Replacements in a nanobody designed against a cupin domain-containing protein

The target is a cupin domain-containing protein from Pseudomonadota.

Target sequence: MDRLSIAGALGTLTDSGESYKRLLEKADFDVGMYKPGEIDDQTPHIRDEIYIVASGTGTFFCAGERQEFGPGDVFYVAAGVEHRFETFSNDFATWVVFLGART

Starting nanobody, numbered sequentially along the chain: QVQLQESGGGLVQAGGSLRLSCAASGSLDSYYVMGWYRQAPGKEREQVAGILDPRRTYYADSVKGRFTISRDNDTVYLQMNSLKPEDTAVYYCAAYDEDKAFGISEIDYWGQGTQVTVSS

Predicted starting complex, target first:
Amino acid sequence: MDRLSIAGALGTLTDSGESYKRLLEKADFDVGMYKPGEIDDQTPHIRDEIYIVASGTGTFFCAGERQEFGPGDVFYVAAGVEHRFETFSNDFATWVVFLGART
Amino acid sequence: QVQLQESGGGLVQAGGSLRLSCAASGSLDSYYVMGWYRQAPGKEREQVAGILDPRRTYYADSVKGRFTISRDNDTVYLQMNSLKPEDTAVYYCAAYDEDKAFGISEIDYWGQGTQVTVSS
């Protein structure tokens, strides 16, 4: 059984000092946890992705539109699309599911 | 370890063109994105363009239609047309695993940079 937990994922980020970590990798997708620091300065990704908010609240920008979010909310972002978490609470963290093989 | 070396920078008049290239000294894994970033004096480094393969490219809005990124194995190119004074910057080659796109500080490999100066 492949199981990830929010607490385990956040612990892994803390131990590594990284903002993002891939935690589960399969042939057709992978799952990671993302916890930005003070600013989300990410750039567009080359795979489609799904964000599933693990904790926190804020505002998500995607393709010129803005949407407030809270825990459990799900966002789909197509490959190459500009997006970022513009504002977020200190406890913000999100699952990231990249769709498709990494090649 | 991989080292990136840029070339092709220089001085050009507004409206002109330059072609940048960047070669890796070692082999990159096939899932590594190669790309170009730039940094103008007093500004933060910003993404210009990225490429994994010809079907998966992206560009900053400020350069769309003017710049073209291309790649041959571990060599990446940036064709810069219709250059403007605001394109003046040091241009940096970068190579990284896609999941490192979550922040500029996460990027695996950087080149030393090549100066592009566009005179008005």
């Amino acid at each position: 059984m492949d199981r990830l937990s929010i607490a385990g994922a956040l612990g892994t980020l803390t131990d590594s000092g990284e903002s993002y970590k891939r935690l589960l990798e399969k042939a057709d997708f992978d799952v990671g946890m993302y916890k930005p620091g003070e600013i989300d300065d990410q750039t567009p990704h080359i795979r489609d992705e799904i964000y599933i908010v693990a904790s926190g609240t804020g505002t998500f920008f995607c393709a010129g539109e803005r949407q407030e979010f809270g825990p459990g909310d799900v966002f789909y972002v197509a490959a190459g699309v500009e997006h970022r978490f513009e504002t977020f609470s200190n406890d913000f963290a999100t699952w990231v599911v990249f769709l498709g093989a990494r090649t | 370890q991989v080292q990136l070396q840029e070339s092709g920078g220089g001085l050009v008049q507004a409206g002109g063109s330059l072609r940048l290239s960047c070669a890796a000294s070692g082999s990159l894994d096939s899932y590594y994105v190669m790309g170009w970033y730039r940094q103008a004096p007093g500004k933060e480094r910003e993404q210009v363009a990225g490429i994994l393969d010809p079907r998966r490219t992206y560009y900053a809005d400020s350069v769309k239609g003017r710049f073209t990124i291309s790649r041959d194995n571990d060599t990446v190119y940036l064709q810069m047309n219709s250059l403007k004074p605001e394109d003046t910057a040091v241009y940096y080659c970068a190579a990284y695993d896609e999941d490192k796109a979550f922040g500029i500080s996460e990027i695996d490999y950087w080149g030393q940079g090549t100066q592009v100066t566009v005179s008005s």

All structures and effects come from computational prediction, and none has been confirmed by experiment.

D97G is predicted to weaken binding relative to the starting design. In CDR3, D97 forms a salt bridge with target R102. Glycine cannot supply that charge and adds flexibility, which may explain why no reliable pose emerges.

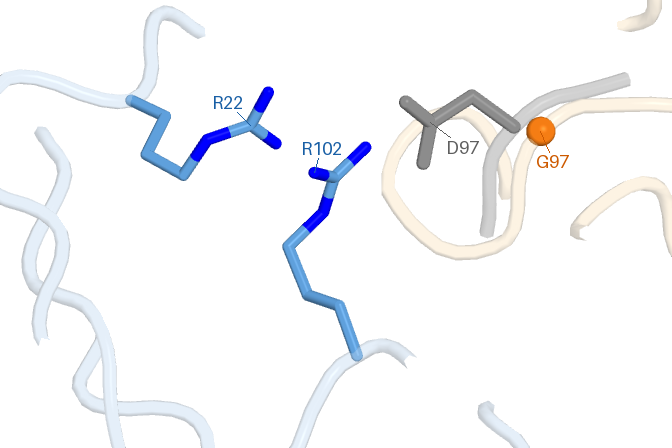
D97G near target R22 and R102, with the old side chain gray, the new one orange and target residues blue. Here and below, any dashes link polar atoms that lie close in one sampled model; the text goes by what most predictions agree on, which may be fewer bonds.

With D99T, the nanobody is predicted to bind more loosely. D99, also in CDR3, rests against target Y20 and pairs with target R22 and R102. Neutral threonine can make neither salt bridge, and the placement of the binder becomes uncertain.

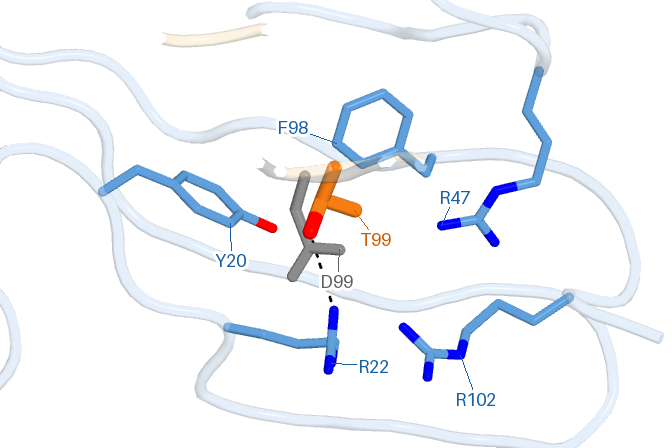
D99T with target Y20, R22, R47, F98 and R102.

The computed outcome of R56N/D97N/F102I/I104V is a loss of binding. Binder R56 and I104 only graze the target, but D97N removes a charge, and F102I removes a ring nestled among target Y20, Y34, Q42, H45, Y51, V96 and F98. Either could account for the poorly defined complex, though neither is isolated.

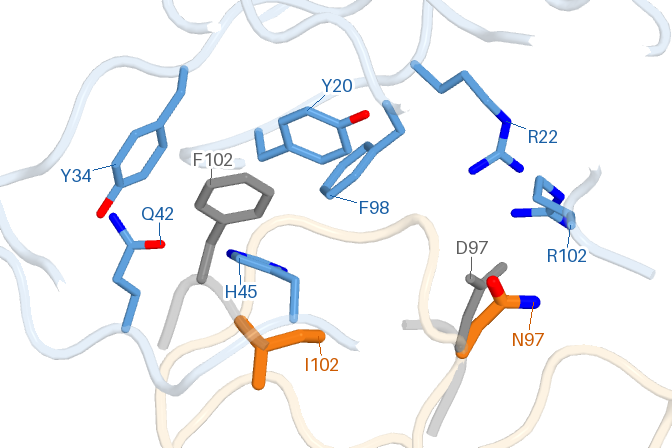
F102I and D97N laid onto the earlier pose, with target Y20, R22, Y34, Q42, H45, F98 and R102.

In the D99L variant, predicted recognition of the target is poorer, with no dependable pose. Leucine fares like threonine, suggesting that in this setting a hydrophobic side chain cannot stand in for the carboxylate between two target arginines.

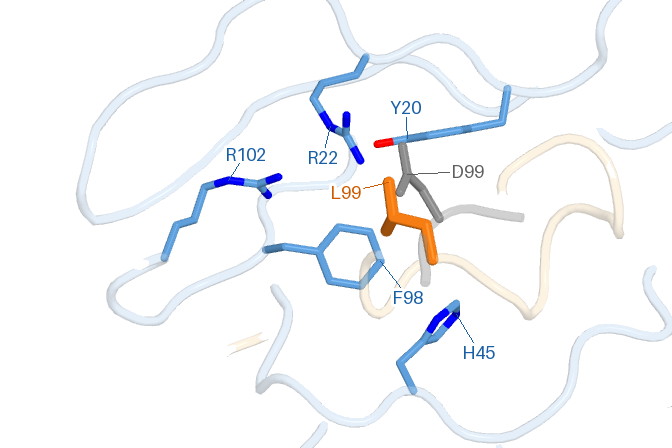
D99L with target Y20, R22, H45, F98 and R102.

G103R is expected to leave binding about the same. The CDR3 glycine brushes target D41 and Q42, whereas arginine lies against target S19. Binder F102 gains a backbone hydrogen bond with target Q42, but binder D99 loses its bridge to target R102, perhaps an even trade. The starting sequence remains the working design.

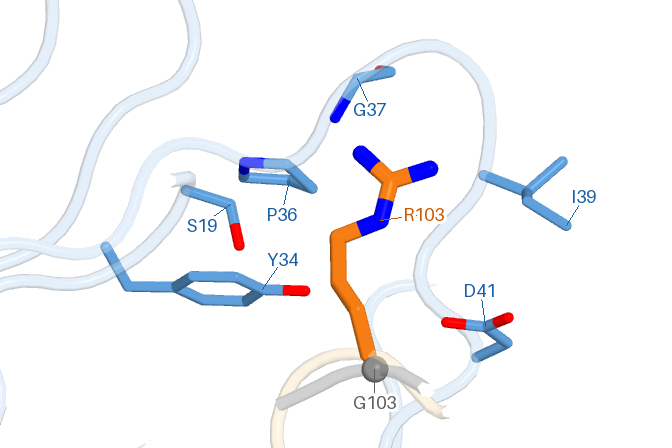
G103R with target S19, Y34, D41 and neighboring residues.

With S30D/Y31H/R56P/G103F, modelled binding is looser and no convincing pose is found. Of the four original residues, only Y31 in CDR1 makes substantial contact, against target R102. Shrinking that ring or constraining CDR2 with proline might be responsible, but the effects cannot be separated.

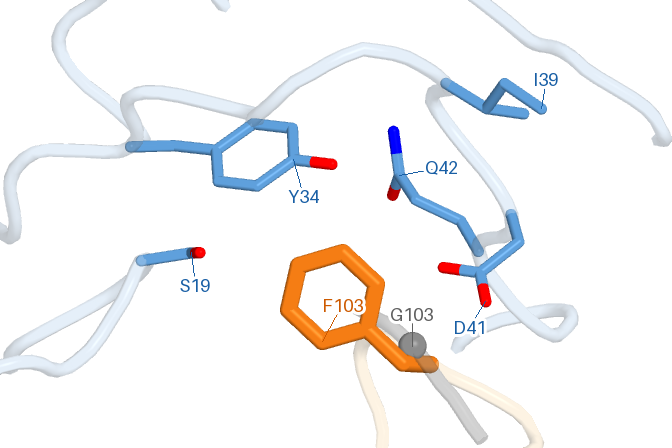
G103F with target S19, Y34, I39, D41 and Q42.

The predicted outcome of R55D/E98W/D99T/G103R is a gain in binding, and this becomes the working design. Binder E98 had a salt bridge with target R47 and hydrogen bonds to the target backbone; W98 instead lies against target I46, R47 and R102, whose long side chains suit a broad ring. Binder T99 hydrogen-bonds through its backbone to target R102, and binder R103 forms a salt bridge with target D41 and a hydrogen bond with target S19. Binder position 55 makes no lasting contact. The pose shifts, bringing framework D61 against target E82. Alone, D99T was unfavorable and G103R neutral, so context appears to matter, and no single replacement earns the credit.

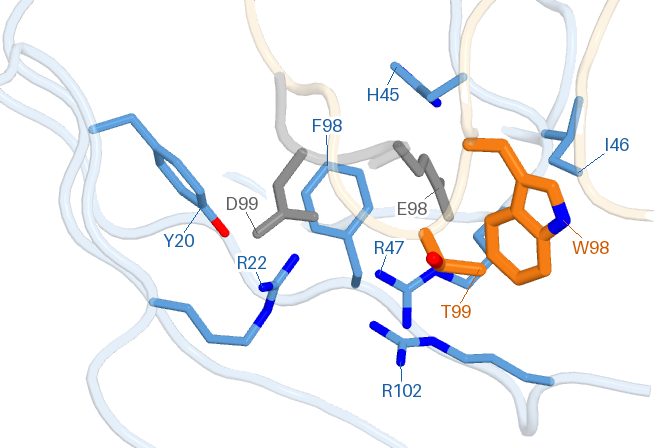
E98W and D99T with target Y20, R22, H45, I46, R47, F98 and R102.

In the W98F/F102M variant, computed recognition is poorer than in the working design. The smaller ring at binder position 98 keeps target R47 and R102 but loses I46. Methionine occupies the pocket by target Y20, Y34 and F98, yet lacks the backbone hydrogen bonds that binder F102 made with target T43. Either loss could contribute.

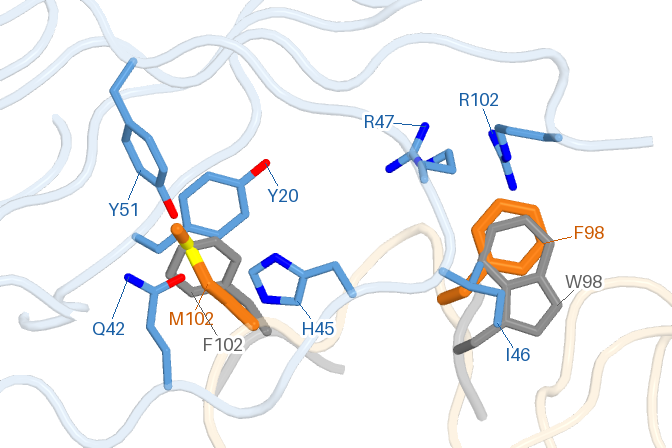
F102M and W98F with target Y20, Q42, H45, I46, R47, Y51 and R102.

Y58V/Y96I/W98D/T99W is predicted to lower affinity. Binder Y58 lay against target P44 and G80, and binder Y96 against target T43; their smaller substitutes keep no steady contact. In a different pose, binder D98 pairs with target R22 and R47, and binder W99 reaches target Y20, Y34 and F98. These new contacts apparently do not make up for those surrendered.

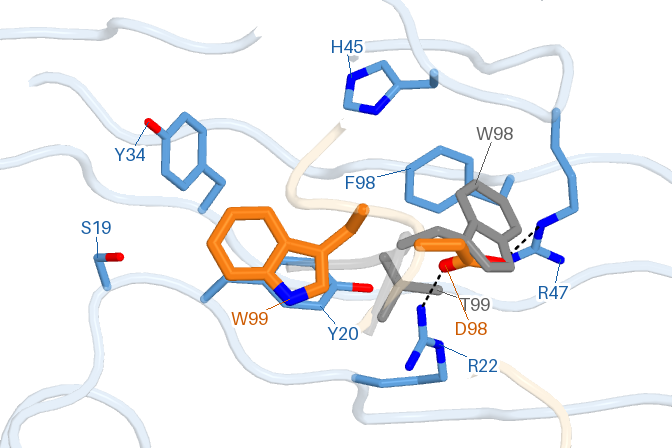
T99W and W98D with the old binder laid onto the new pose, alongside target Y20, R22, Y34, R47 and F98.

With A101V, the nanobody is predicted to bind more tightly, and the replacement is kept. Alanine and valine both only skim target T43, while binder I104 newly settles against that residue. The branched side chain may steady CDR3, an indirect effect that the contacts do not establish.

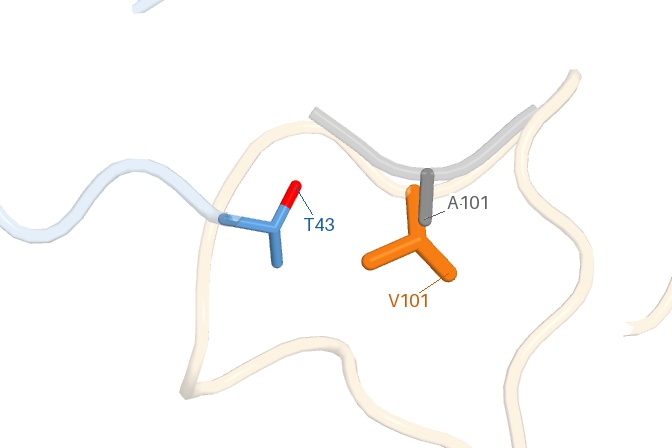
A101V beside target T43.

The modelled outcome of Y96W is no real change in binding, so tyrosine stays. The larger CDR3 ring extends from target T43 to P44, but binder I104 loses its contact with target T43, possibly cancelling the benefit.

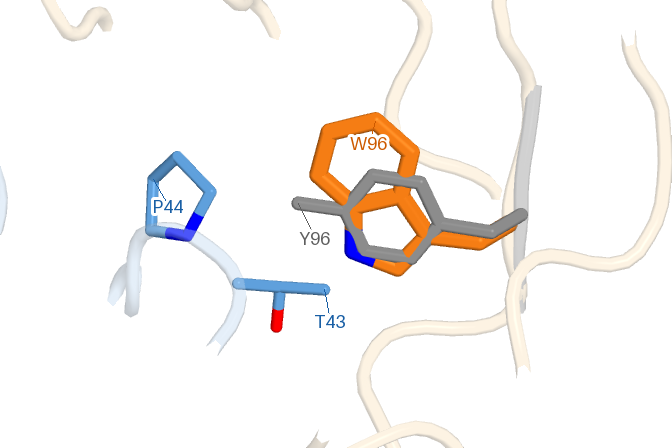
Y96W with target T43 and P44.

In the Y31M/Y59A/Y96F/I107T variant, predicted recognition is far poorer, and no trustworthy pose remains. Binder Y96 and I107 both rested on target T43, binder Y31 on target T103, and binder Y59 lightly on target G80. Disturbing two partners of T43 together may be costly, although the cause is unresolved.

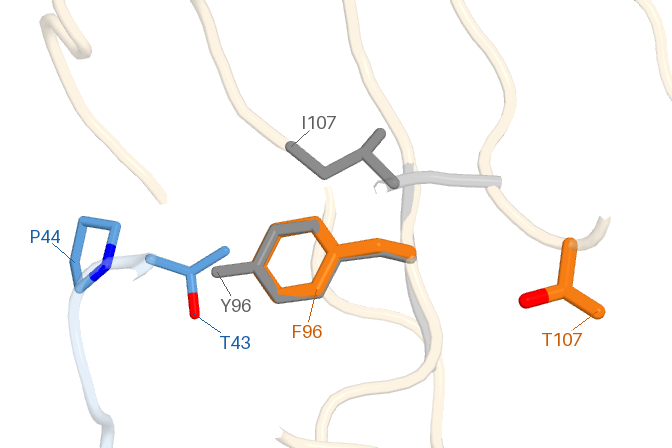
Y96F and I107T laid onto the earlier pose, with target T43 and P44.

V33I/K100E is expected to strengthen binding, and both replacements enter the working design. In CDR1, the extra carbon of isoleucine turns a glancing contact with target I46 into proper packing. In CDR3, K100 had no stable partner, whereas glutamate forms salt bridges with target R22 and R102, the pair once engaged by binder D99. Both changes suit their surroundings, and their shares of the gain are unknown.

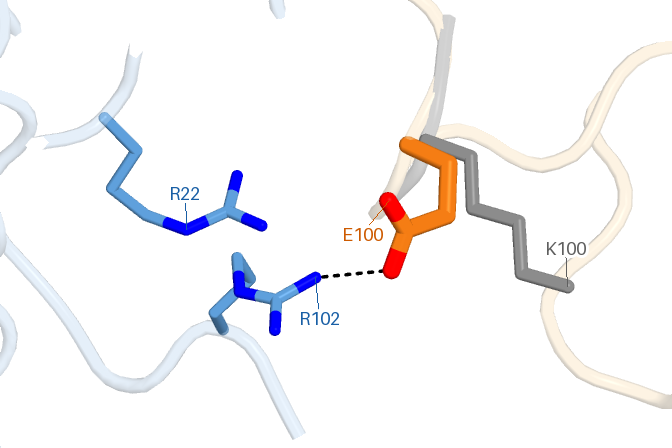
K100E with target R22 and R102.

With D29S, the nanobody is expected to bind much as the working design does, and D29 is retained. Neither side chain holds a contact from this CDR1 position. Binder E100 loses its bridge to target R22 without evident cost, so that particular pairing may be dispensable.

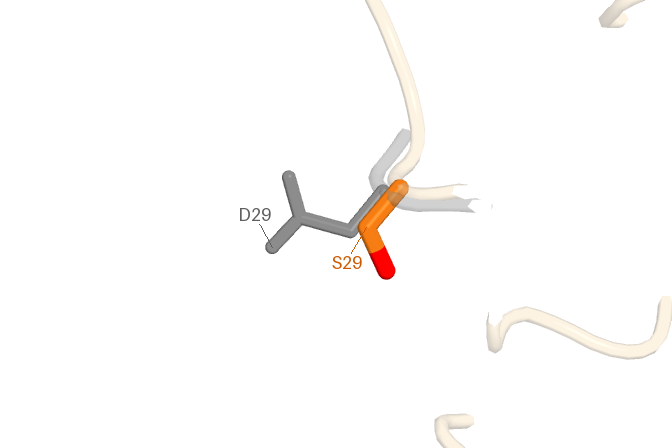
D29S, with no target residue close enough to be drawn.

The computed outcome of Y31K is a gain in binding, and it is carried forward. In this background neither tyrosine nor lysine touches the target consistently, so direct contacts do not explain the result. Elsewhere, binder D61 gains a hydrogen bond to the backbone of target G64 and binder W98 reaches target T103, which suggests a small adjustment in fit.

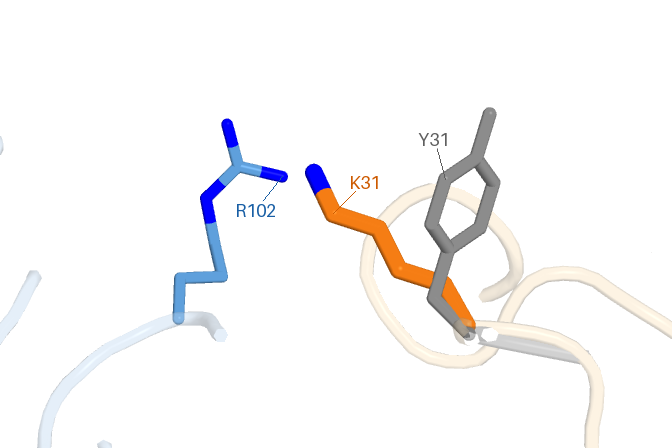
Y31K near target R102.

In the I33V/Y58F/I104K/S105K variant, modelled recognition is far poorer, with no credible pose. Binder I104 lay against target D41 and T43 and made a backbone hydrogen bond with D41, which binder S105 hardly reached. Lysines might seem suited to that aspartate, but one displaces a hydrophobic contact. The variant also shortens binder I33 at target I46 and strips the hydroxyl from binder Y58, so the cause remains open.

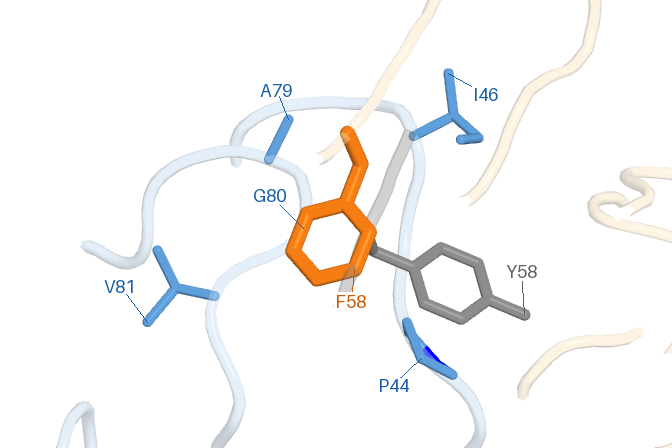
Y58F with target P44, I46, A79, G80 and V81.

W98Q/V101T is predicted to reduce affinity greatly. Glutamine retains target I46 and hydrogen-bonds to the backbone of target R102, but gives up the tryptophan's packing on target R47, R102 and T103. Threonine, like valine, only skims target T43. Loss of the ring is the likelier cause, though binder position 101 has mattered before without a change in its own contacts.

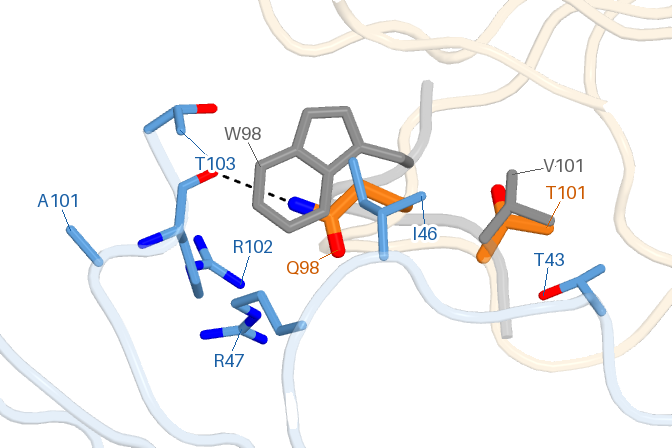
W98Q and V101T with target T43, I46, R47, A101, R102 and T103.

The best design overall carries Y31K/V33I/R55D/E98W/D99T/K100E/A101V/G103R. It has a confidently modelled interface and is predicted to bind far better than the starting nanobody.

Final sequence: QVQLQESGGGLVQAGGSLRLSCAASGSLDSKYIMGWYRQAPGKEREQVAGILDPDRTYYADSVKGRFTISRDNDTVYLQMNSLKPEDTAVYYCAAYDWTEVFRISEIDYWGQGTQVTVSS

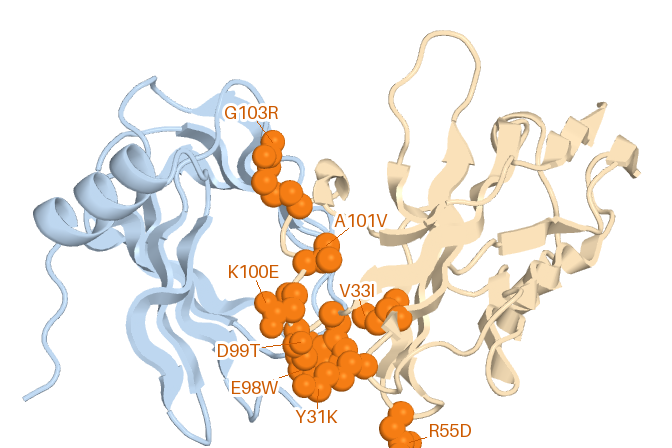
The final complex, with the target pale blue, the binder pale orange and side chains that differ from the start as orange spheres.

The predictions favor an interface carried mainly by CDR3, with phenylalanine at binder position 102 in the pocket lined by target Y20, Y34, H45 and F98, and tryptophan at 98 across target I46, R47 and R102. They favor an acidic side chain near target R22 and R102, supplied first by binder D99 and finally by E100, and accommodate arginine at binder position 103 opposite target D41. Along the target loop from T43 to I46, the preferred partners are aromatic or hydrophobic: binder Y96, I104 and I107 on T43, Y58 on P44, and I33 and L52 on I46. Binder V101 and K31 appear to help indirectly.

The predictions disfavor removing the acidic residues at binder positions 97 or 99 on their own from the starting design. They also disfavor variants that give up the rings at 98 or 102 or disturb several partners of the T43 loop at once, although that evidence comes from combined replacements.